# An antibody Fv against HPr, change by change

Let's begin with the starting design, an antibody Fv set against the strands and one helix of an HPr family phosphocarrier protein from Enterobacteriaceae.

Target: MPTQISYTQDIILPNEHGLHARPATALVKLIKTFTSEIMISNLNGSGDNVNGRSMMKVVALGVKKGHCMRFTATGEDAQQAIETIAKEIENGLGE

Starting design: VH: QVQLQESGPGLVKPSETLSLTCAVSGHPIDSKHHLGWIRQPPGRGLEWIGSIIPNEPSSTNPSLKSRATISVDTSKNQFSLKLNSVTAADTAVYYCARDGGRGRYFEYWGQGTLVTVSS VL: DIQLTQSPSFLSASVGDRVTIICRASQGIYNRLAWYQQKPGKAPKLLIYAVSYLQSGVPSRFSGSGSGTEFTLTISSLQPEDFATYYCQQHYLNLLTFGQGTKVEIK

Here is the predicted structure of the unmutated complex.
Amino acid sequence: MPTQISYTQDIILPNEHGLHARPATALVKLIKTFTSEIMISNLNGSGDNVNGRSMMKVVALGVKKGHCMRFTATGEDAQQAIETIAKEIENGLGE
Amino acid sequence: QVQLQESGPGLVKPSETLSLTCAVSGHPIDSKHHLGWIRQPPGRGLEWIGSIIPNEPSSTNPSLKSRATISVDTSKNQFSLKLNSVTAADTAVYYCARDGGRGRYFEYWGQGTLVTVSS
Amino acid sequence: DIQLTQSPSFLSASVGDRVTIICRASQGIYNRLAWYQQKPGKAPKLLIYAVSYLQSGVPSRFSGSGSGTEFTLTISSLQPEDFATYYCQQHYLNLLTFGQGTKVEIK
């Protein structure tokens, strides 16, 4: 596909105990359902961009309650991916 | 402390290009914070023009889409707005702004500069 | 496009009153909503971000609530310095819009 579409969304994590292994697993599994490349950074941490498909790197972001994550999605389903991810994070990723 | 200052001509003729620069001080322009342009016609409400993160494509208000260009010069710690083909409807106070790192919520604002479009 | 409609557009109130301003979005925006205060001749000032987070330096009499498509700014006891115009703002996906504003005047 010749067209690349990119969306960026900053999303605040509501989870009381942060993005620990359980909600991180839910997030990574959700990201894997999309074909877009999805990069994540913790704006209240180092700001390093990590691949959202890597469980180890996502947990290492150290996201706590109230921290702002930046998601950048690139690909044909990028808009749907960002919308779905934002919805699930607002709902607490199963918590 | 972060400070923003708009500069540019206060009077622009119809059909010409409105060109504004925002000088940022107190913090380097970085990829963590959105930079934005917002305008306010006299006696009217706020209208977002667009925003940008360095080295990424800008986002612009669909109502201005083909006329507005936002750019960043990190070496000068400045970002700019160009608005082509202006009319009297583009007369407004123009603000530059930067978010505070907690989403696209503009924490820092310039004082605003009035641009009048008139013959 | 996402439209934000504020209610009321104008509000007369006395010092000490509890003031409530509503912002309605034309579609769901989750928690991507902020409130700004603007006094004549001044730039807007961020009060609340992400619906309910109070910006640093903003008095605790300001609070925000809501979800989905309906959001509320509350001033628990109006002070003389609170007479201003208030705007809601959303930033869902790549777009950002402001409500039309609510002017709060002295009764």

Numbering runs sequentially along each chain. Antibody residues are labelled heavy or light, and the rest are the target's.

The light chain supplies most of the contacts. Its CDR-L3 lies along Tyr7 to Gln9 and reaches helical Gln79, Ile82 and Glu83. CDR-L1 meets Gln9, Lys87 and Glu90, while light Tyr49 and Tyr53 cover Ile12. The heavy chain's CDR-H1 hydrogen-bonds to Arg70.

Every structure and outcome here is a model's prediction, plausible but unverified by experiment. We compare each variant with the best design so far, the reference.

## 1. Light N94L

Light Asn94, in CDR-L3, rests on Tyr7 and hydrogen-bonds to the Thr8 backbone. The predicted effect of N94L is reduced engagement. The model cannot place this variant confidently. Leucine's side chain cannot hydrogen-bond, a likely drawback beside a strand's exposed backbone.

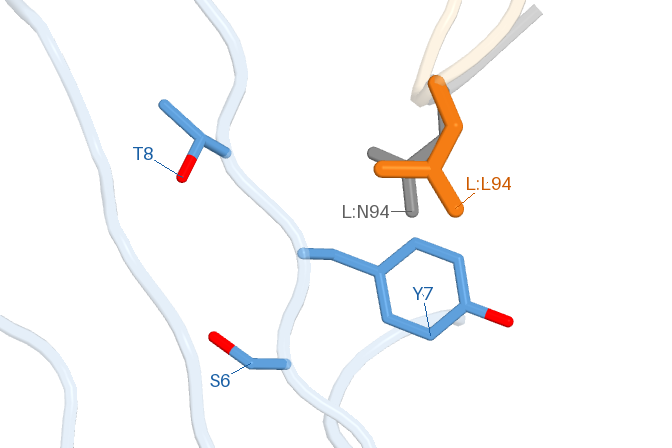
Light N94L beside Ser6, Tyr7 and Thr8, with the old side chain gray, the new one orange and target residues blue. Here and below, any dashes link polar atoms that lie close in one sampled model; the text follows the consensus of the predictions, so the two can differ.

## 2. Heavy S31Y and light N94T

Heavy Ser31, in CDR-H1, bonds to Arg70 through its backbone, and light Asn94 is again our link to Thr8. Following these changes, the antibody should bind less tightly. No reliable pose emerges. Threonine may be too short to replace asparagine, but the bulky tyrosine could equally be responsible.

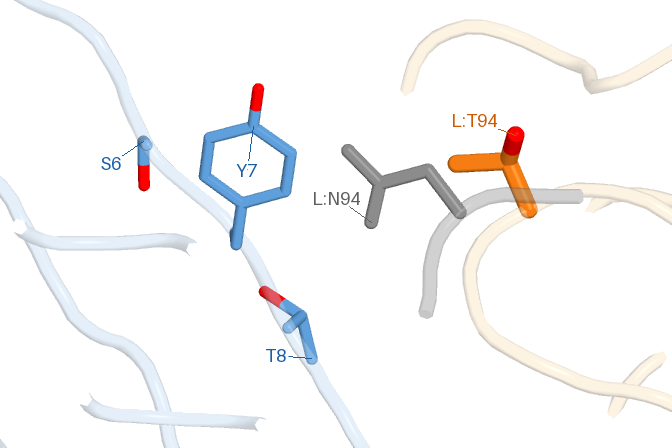
Light N94T beside Ser6, Tyr7 and Thr8.

## 3. Light A50S

Light Ala50, in CDR-L2, just grazes Ile12. We change it to serine, and what follows is a predicted impairment of binding. The placement becomes uncertain. Perhaps a hydroxyl is costly to bury beside this hydrophobic residue.

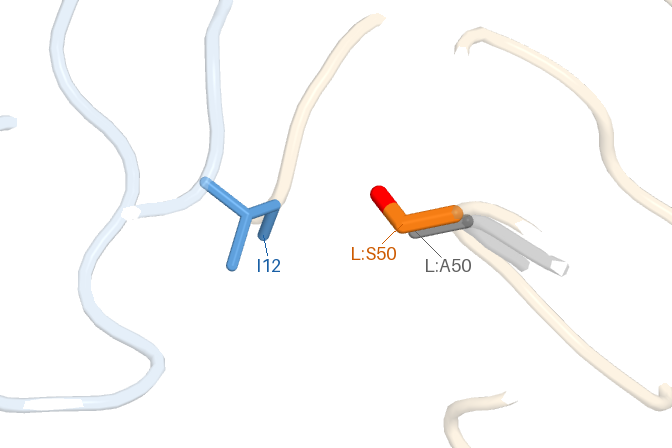
Light A50S near Ile12.

## 4. Heavy G101N and light H91T

Heavy Gly101, in CDR-H3, skims Leu43 and Cys68, while light His91, in CDR-L3, skims Gln9 and Asp10. With both changes, the modelled complex seems more tightly bound, and this becomes our reference.

Heavy Asn101 lies against Leu43 and bonds to its backbone. Light Thr91 only brushes Gln9, and light Leu93 leaves Ile82. The new bond may help, but we cannot separate the two changes.

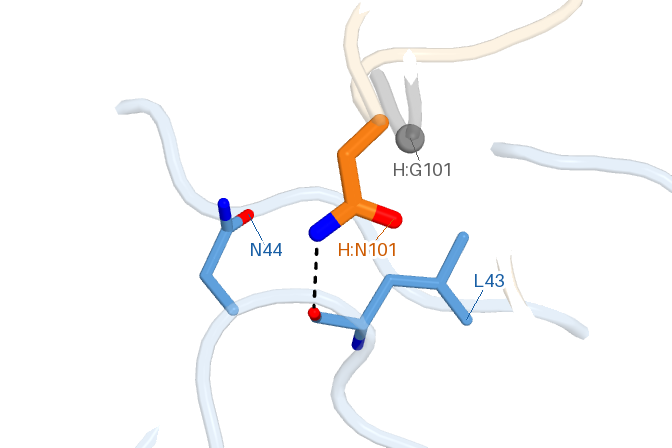
Heavy G101N beside Leu43 and Asn44.

## 5. Heavy R102K/R104N and light Y30F

In CDR-H3, heavy Arg102 brushes Ile12 and Cys68, and heavy Arg104 brushes Asp10. Light Tyr30, in CDR-L1, leans on Lys87. Checked computationally, this looks like a wash, so the reference stays.

Both heavy replacements remain marginal contacts, and light Phe30 touches Glu83 as well as Lys87. Neither arginine, nor the tyrosine hydroxyl, appears essential.

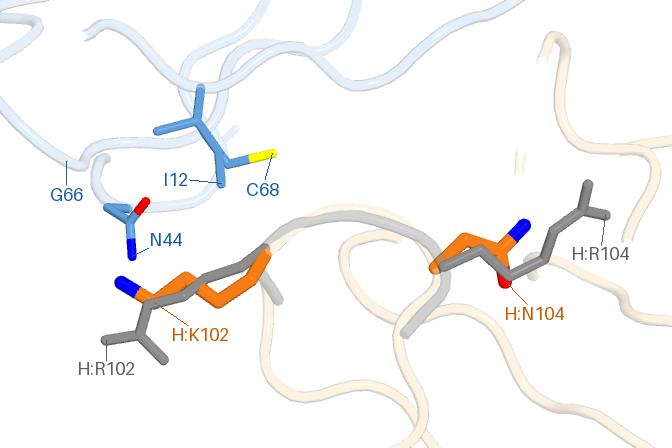
Heavy R102K/R104N near Ile12, Asn44, Gly66 and Cys68.

## 6. Heavy G103H and light N31V

Heavy Gly103, in CDR-H3, sits close to Asp10 and Cys68, and light Asn31, in CDR-L1, rests on Glu90. For this variant, we'd expect weaker binding than the reference's. The antibody docks differently, and neither new residue keeps a stable contact. Histidine may crowd the strands, or valine may suit the charged Glu90 poorly.

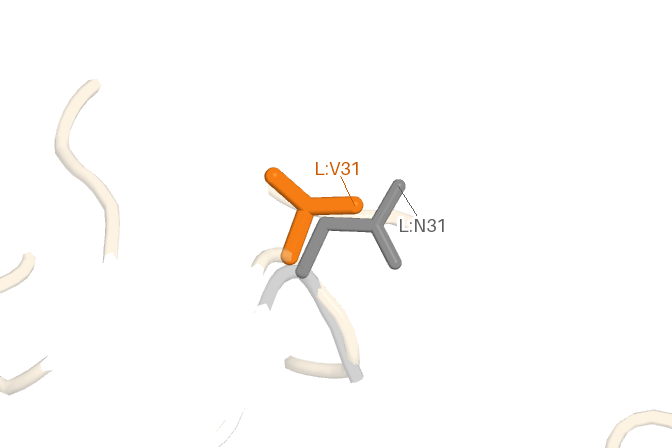
Light N31V, with the old binder laid onto the new pose and no target residue close enough to draw.

## 7. Heavy G103S and light Y30F/Y92W

Heavy Gly103 borders Asp10 and Cys68, light Tyr30 meets Lys87, and light Tyr92, in CDR-L3, lies on Glu83 and hydrogen-bonds to it. The computed effect is sharply reduced engagement, with no dependable pose. Light Y30F was tolerated in variant 5, so suspicion falls on the lost glycine or the larger tryptophan.

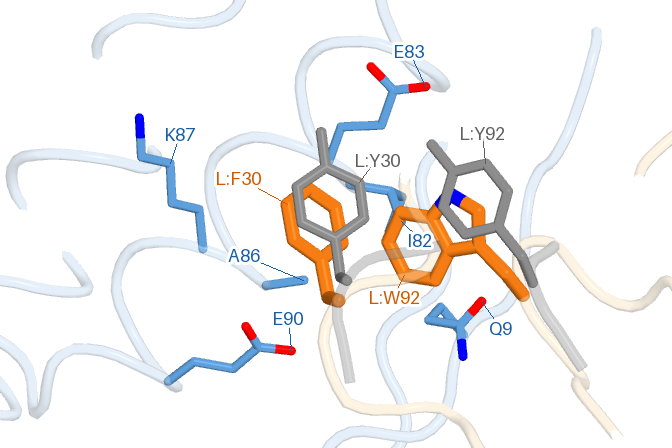
Light Y30F/Y92W near Gln9, Glu83, Lys87 and Glu90.

## 8. Heavy R104I and light Y92H

Heavy Arg104 grazes Asp10, and light Tyr92 holds Glu83. Following these changes, the antibody is predicted to bind about as tightly as the reference, which we keep.

Heavy Ile104 makes no lasting contact, while light His92 preserves both the packing and the bond to Glu83. A smaller polar ring can apparently do tyrosine's job.

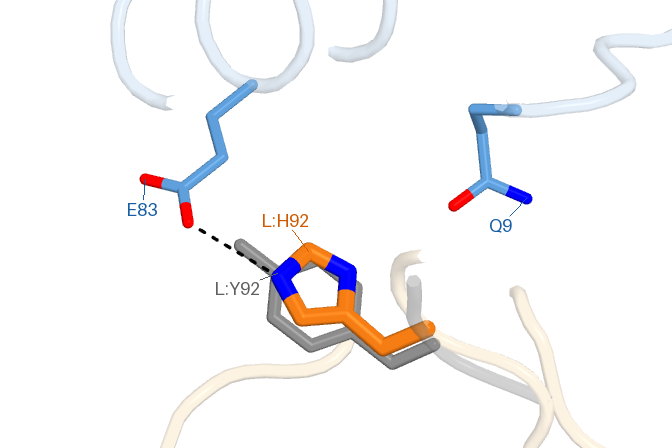
Light Y92H beside Gln9 and Glu83.

## 9. Heavy R104F and light Y92E/L93M

Alongside those same two positions, we change light Leu93, which nestles against Tyr7, Gln9 and Gln79 and bonds to Gln9 through its backbone. What follows for predicted binding is no net effect, and the reference stands.

Yet the pose is different, and none of the new residues holds the target steadily. This tie therefore says little about what the original arrangement tolerates.

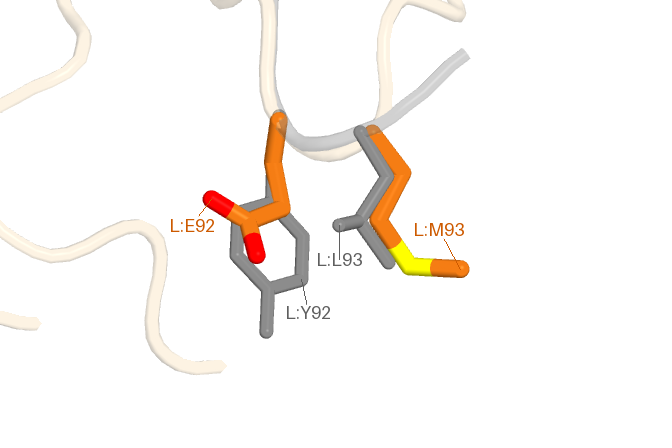
Light Y92E/L93M, with the old binder laid onto the new pose and no target residue close enough to draw.

## 10. Light Y30T

Light Tyr30 lays its ring against Lys87. With Y30T, the predicted complex seems more tightly bound, and we carry it forward.

Light Thr30 keeps Lys87 and adds a hydrogen bond to Glu90, while light Arg32 gains contacts with Gln9 and the Asp10 backbone. A short polar side chain probably fits this charged helix face better than a ring.

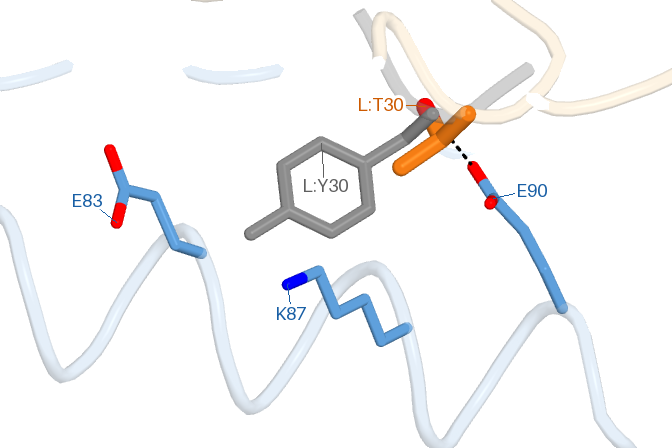
Light Y30T beside Glu83, Lys87 and Glu90.

## 11. Light Y49S

Light Tyr49 is a framework residue covering Ile12. Checked in the model, Y49S looks like a major downgrade, and the docking becomes unreliable. Serine is probably too small and polar to shield the isoleucine from water.

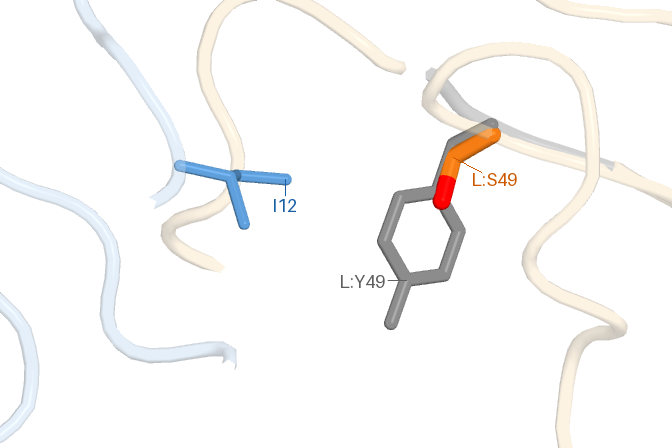
Light Y49S near Ile12, with the variant laid onto the earlier design's pose.

## 12. Heavy I53Y

Heavy Ile53, in CDR-H2, presses against Arg70. For I53Y, we'd expect binding to be weaker than the reference's.

The tyrosine keeps Arg70, reaches Thr8 and bonds to Asp10. Elsewhere, some bonds form and others break, including light Thr30's to Glu90 and heavy Arg102's to Asn44. The larger ring may win its contacts by displacing the rest of the interface.

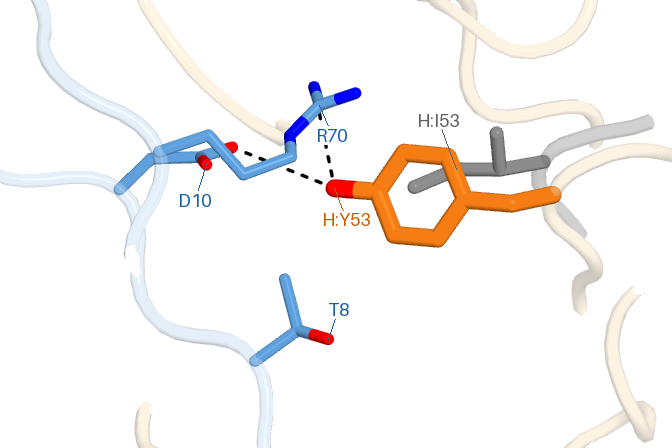
Heavy I53Y among Thr8, Asp10 and Arg70.

## 13. Light R32V

Light Arg32, in CDR-L1, touches Gln9 and Ile11, hydrogen-bonds to Gln9 and the Asp10 backbone, and forms a salt bridge with Glu90. The predicted effect of R32V is greatly improved engagement, giving us a new reference.

Valine merely brushes Gln9 and Asp10. Light Thr30 settles onto Ala86 and Glu90, though it loses its hydrogen bond, and heavy Ser31 releases Arg70. The contacts alone don't explain this gain. Possibly, confining and desolvating a long, charged arginine costs more than its bonds repay.

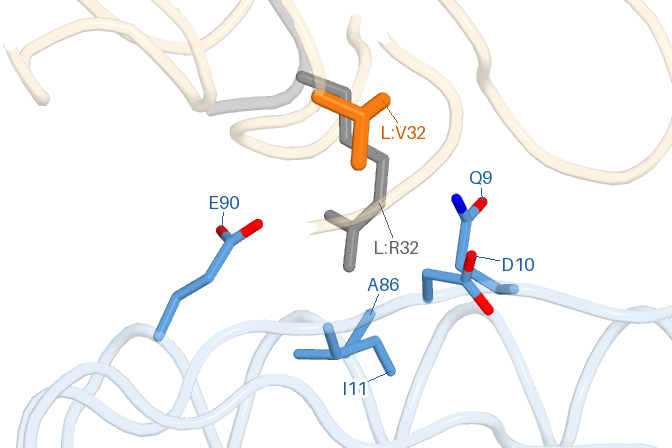
Light R32V near Gln9, Asp10, Ile11, Ala86 and Glu90.

## 14. Heavy K32R/S59H/N101G

Heavy Lys32, in CDR-H1, bonds to the Gly45 backbone and, through its own backbone, to Arg70. Heavy Ser59, in CDR-H2, has no stable contact, and heavy Asn101 now bonds to Asn44. Following these changes, the antibody should bind more tightly, so we keep all three.

Heavy Arg32 bonds to the backbone of Leu43, Gly45 and Ser46, and heavy Ser31 regains Arg70. Heavy His59 stays clear of the target, while the restored glycine gives up the Asn44 bonds. Arginine's broad hydrogen-bond-donating tip plausibly suits this loop, though no variant isolates it.

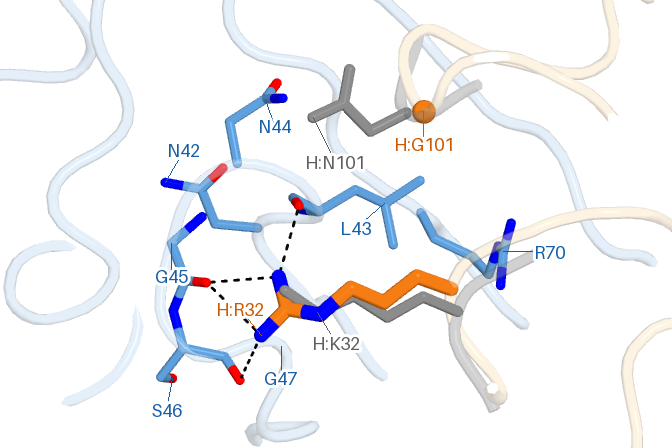
Heavy K32R/N101G near the Leu43 to Gly47 loop and Arg70.

## 15. Heavy G103L

Heavy Gly103 still lies just off Asp10 and Cys68. We change it to leucine, and what follows is a severe predicted impairment.

Leucine fits against Asp10, Ile12 and Cys68 and adds a backbone bond to Asp10, but heavy Ser31 and Ile53 both lose Arg70. Every variant replacing this glycine has fared worse, suggesting that the loop needs its small size or flexibility.

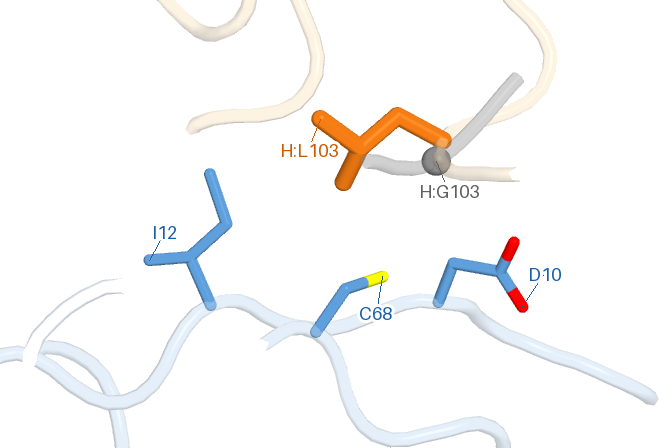
Heavy G103L beside Asp10, Ile12 and Cys68.

## 16. Light L93F

Light Leu93 now sits among Tyr7, Gln79, Ile82 and Glu83, its backbone bonded to Gln9. With L93F, the modelled complex seems more loosely bound.

Phenylalanine keeps those partners, and light Tyr92 regains its bond to Glu83. However, light Asn94 loses Tyr7 and the Ser6 backbone, and heavy Ile53 loses Arg70. The rigid ring may push its neighbours out of place.

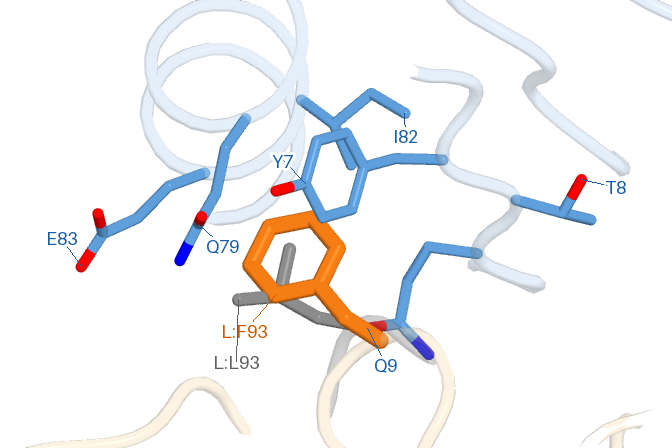
Light L93F among Tyr7, Gln9, Gln79, Ile82 and Glu83.

## What this target wants

Our best design is variant 14, carrying heavy K32R/S59H and light Y30T/R32V/H91T. Its interface is modelled confidently, and its predicted binding is far better than the start's.

Final design: VH: QVQLQESGPGLVKPSETLSLTCAVSGHPIDSRHHLGWIRQPPGRGLEWIGSIIPNEPSHTNPSLKSRATISVDTSKNQFSLKLNSVTAADTAVYYCARDGGRGRYFEYWGQGTLVTVSS VL: DIQLTQSPSFLSASVGDRVTIICRASQGITNVLAWYQQKPGKAPKLLIYAVSYLQSGVPSRFSGSGSGTEFTLTISSLQPEDFATYYCQQTYLNLLTFGQGTKVEIK

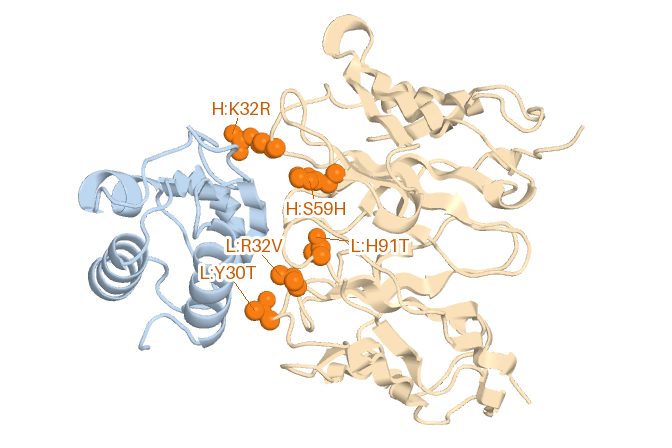
The final complex, with the target pale blue, the binder pale orange and side chains that differ from the start as orange spheres.

The predictions favor hydrophobic cover for Ile12, from light Tyr49 and Tyr53, with alanine at light 50. Along Ser6 to Gln9, they favor light Asn94 bonding to the target's backbone and light Leu93 fitting between strand and helix. On the helix, they prefer a small polar residue at light 30, a compact valine at light 32, and tyrosine or histidine at light 92 facing Glu83.

On the heavy side, they favor holding Arg70 with Ile53 and the CDR-H1 backbone, keeping glycine at 103 and, less certainly, offering Arg32 to the loop around Gly45. Heavy 104 appears permissive.

They argue against polar substitutions beside Ile12, a long charged side chain at light 32, and extra bulk at heavy 53, heavy 103 or light 93. On this target, a side chain that makes more contacts can still weaken the predicted complex.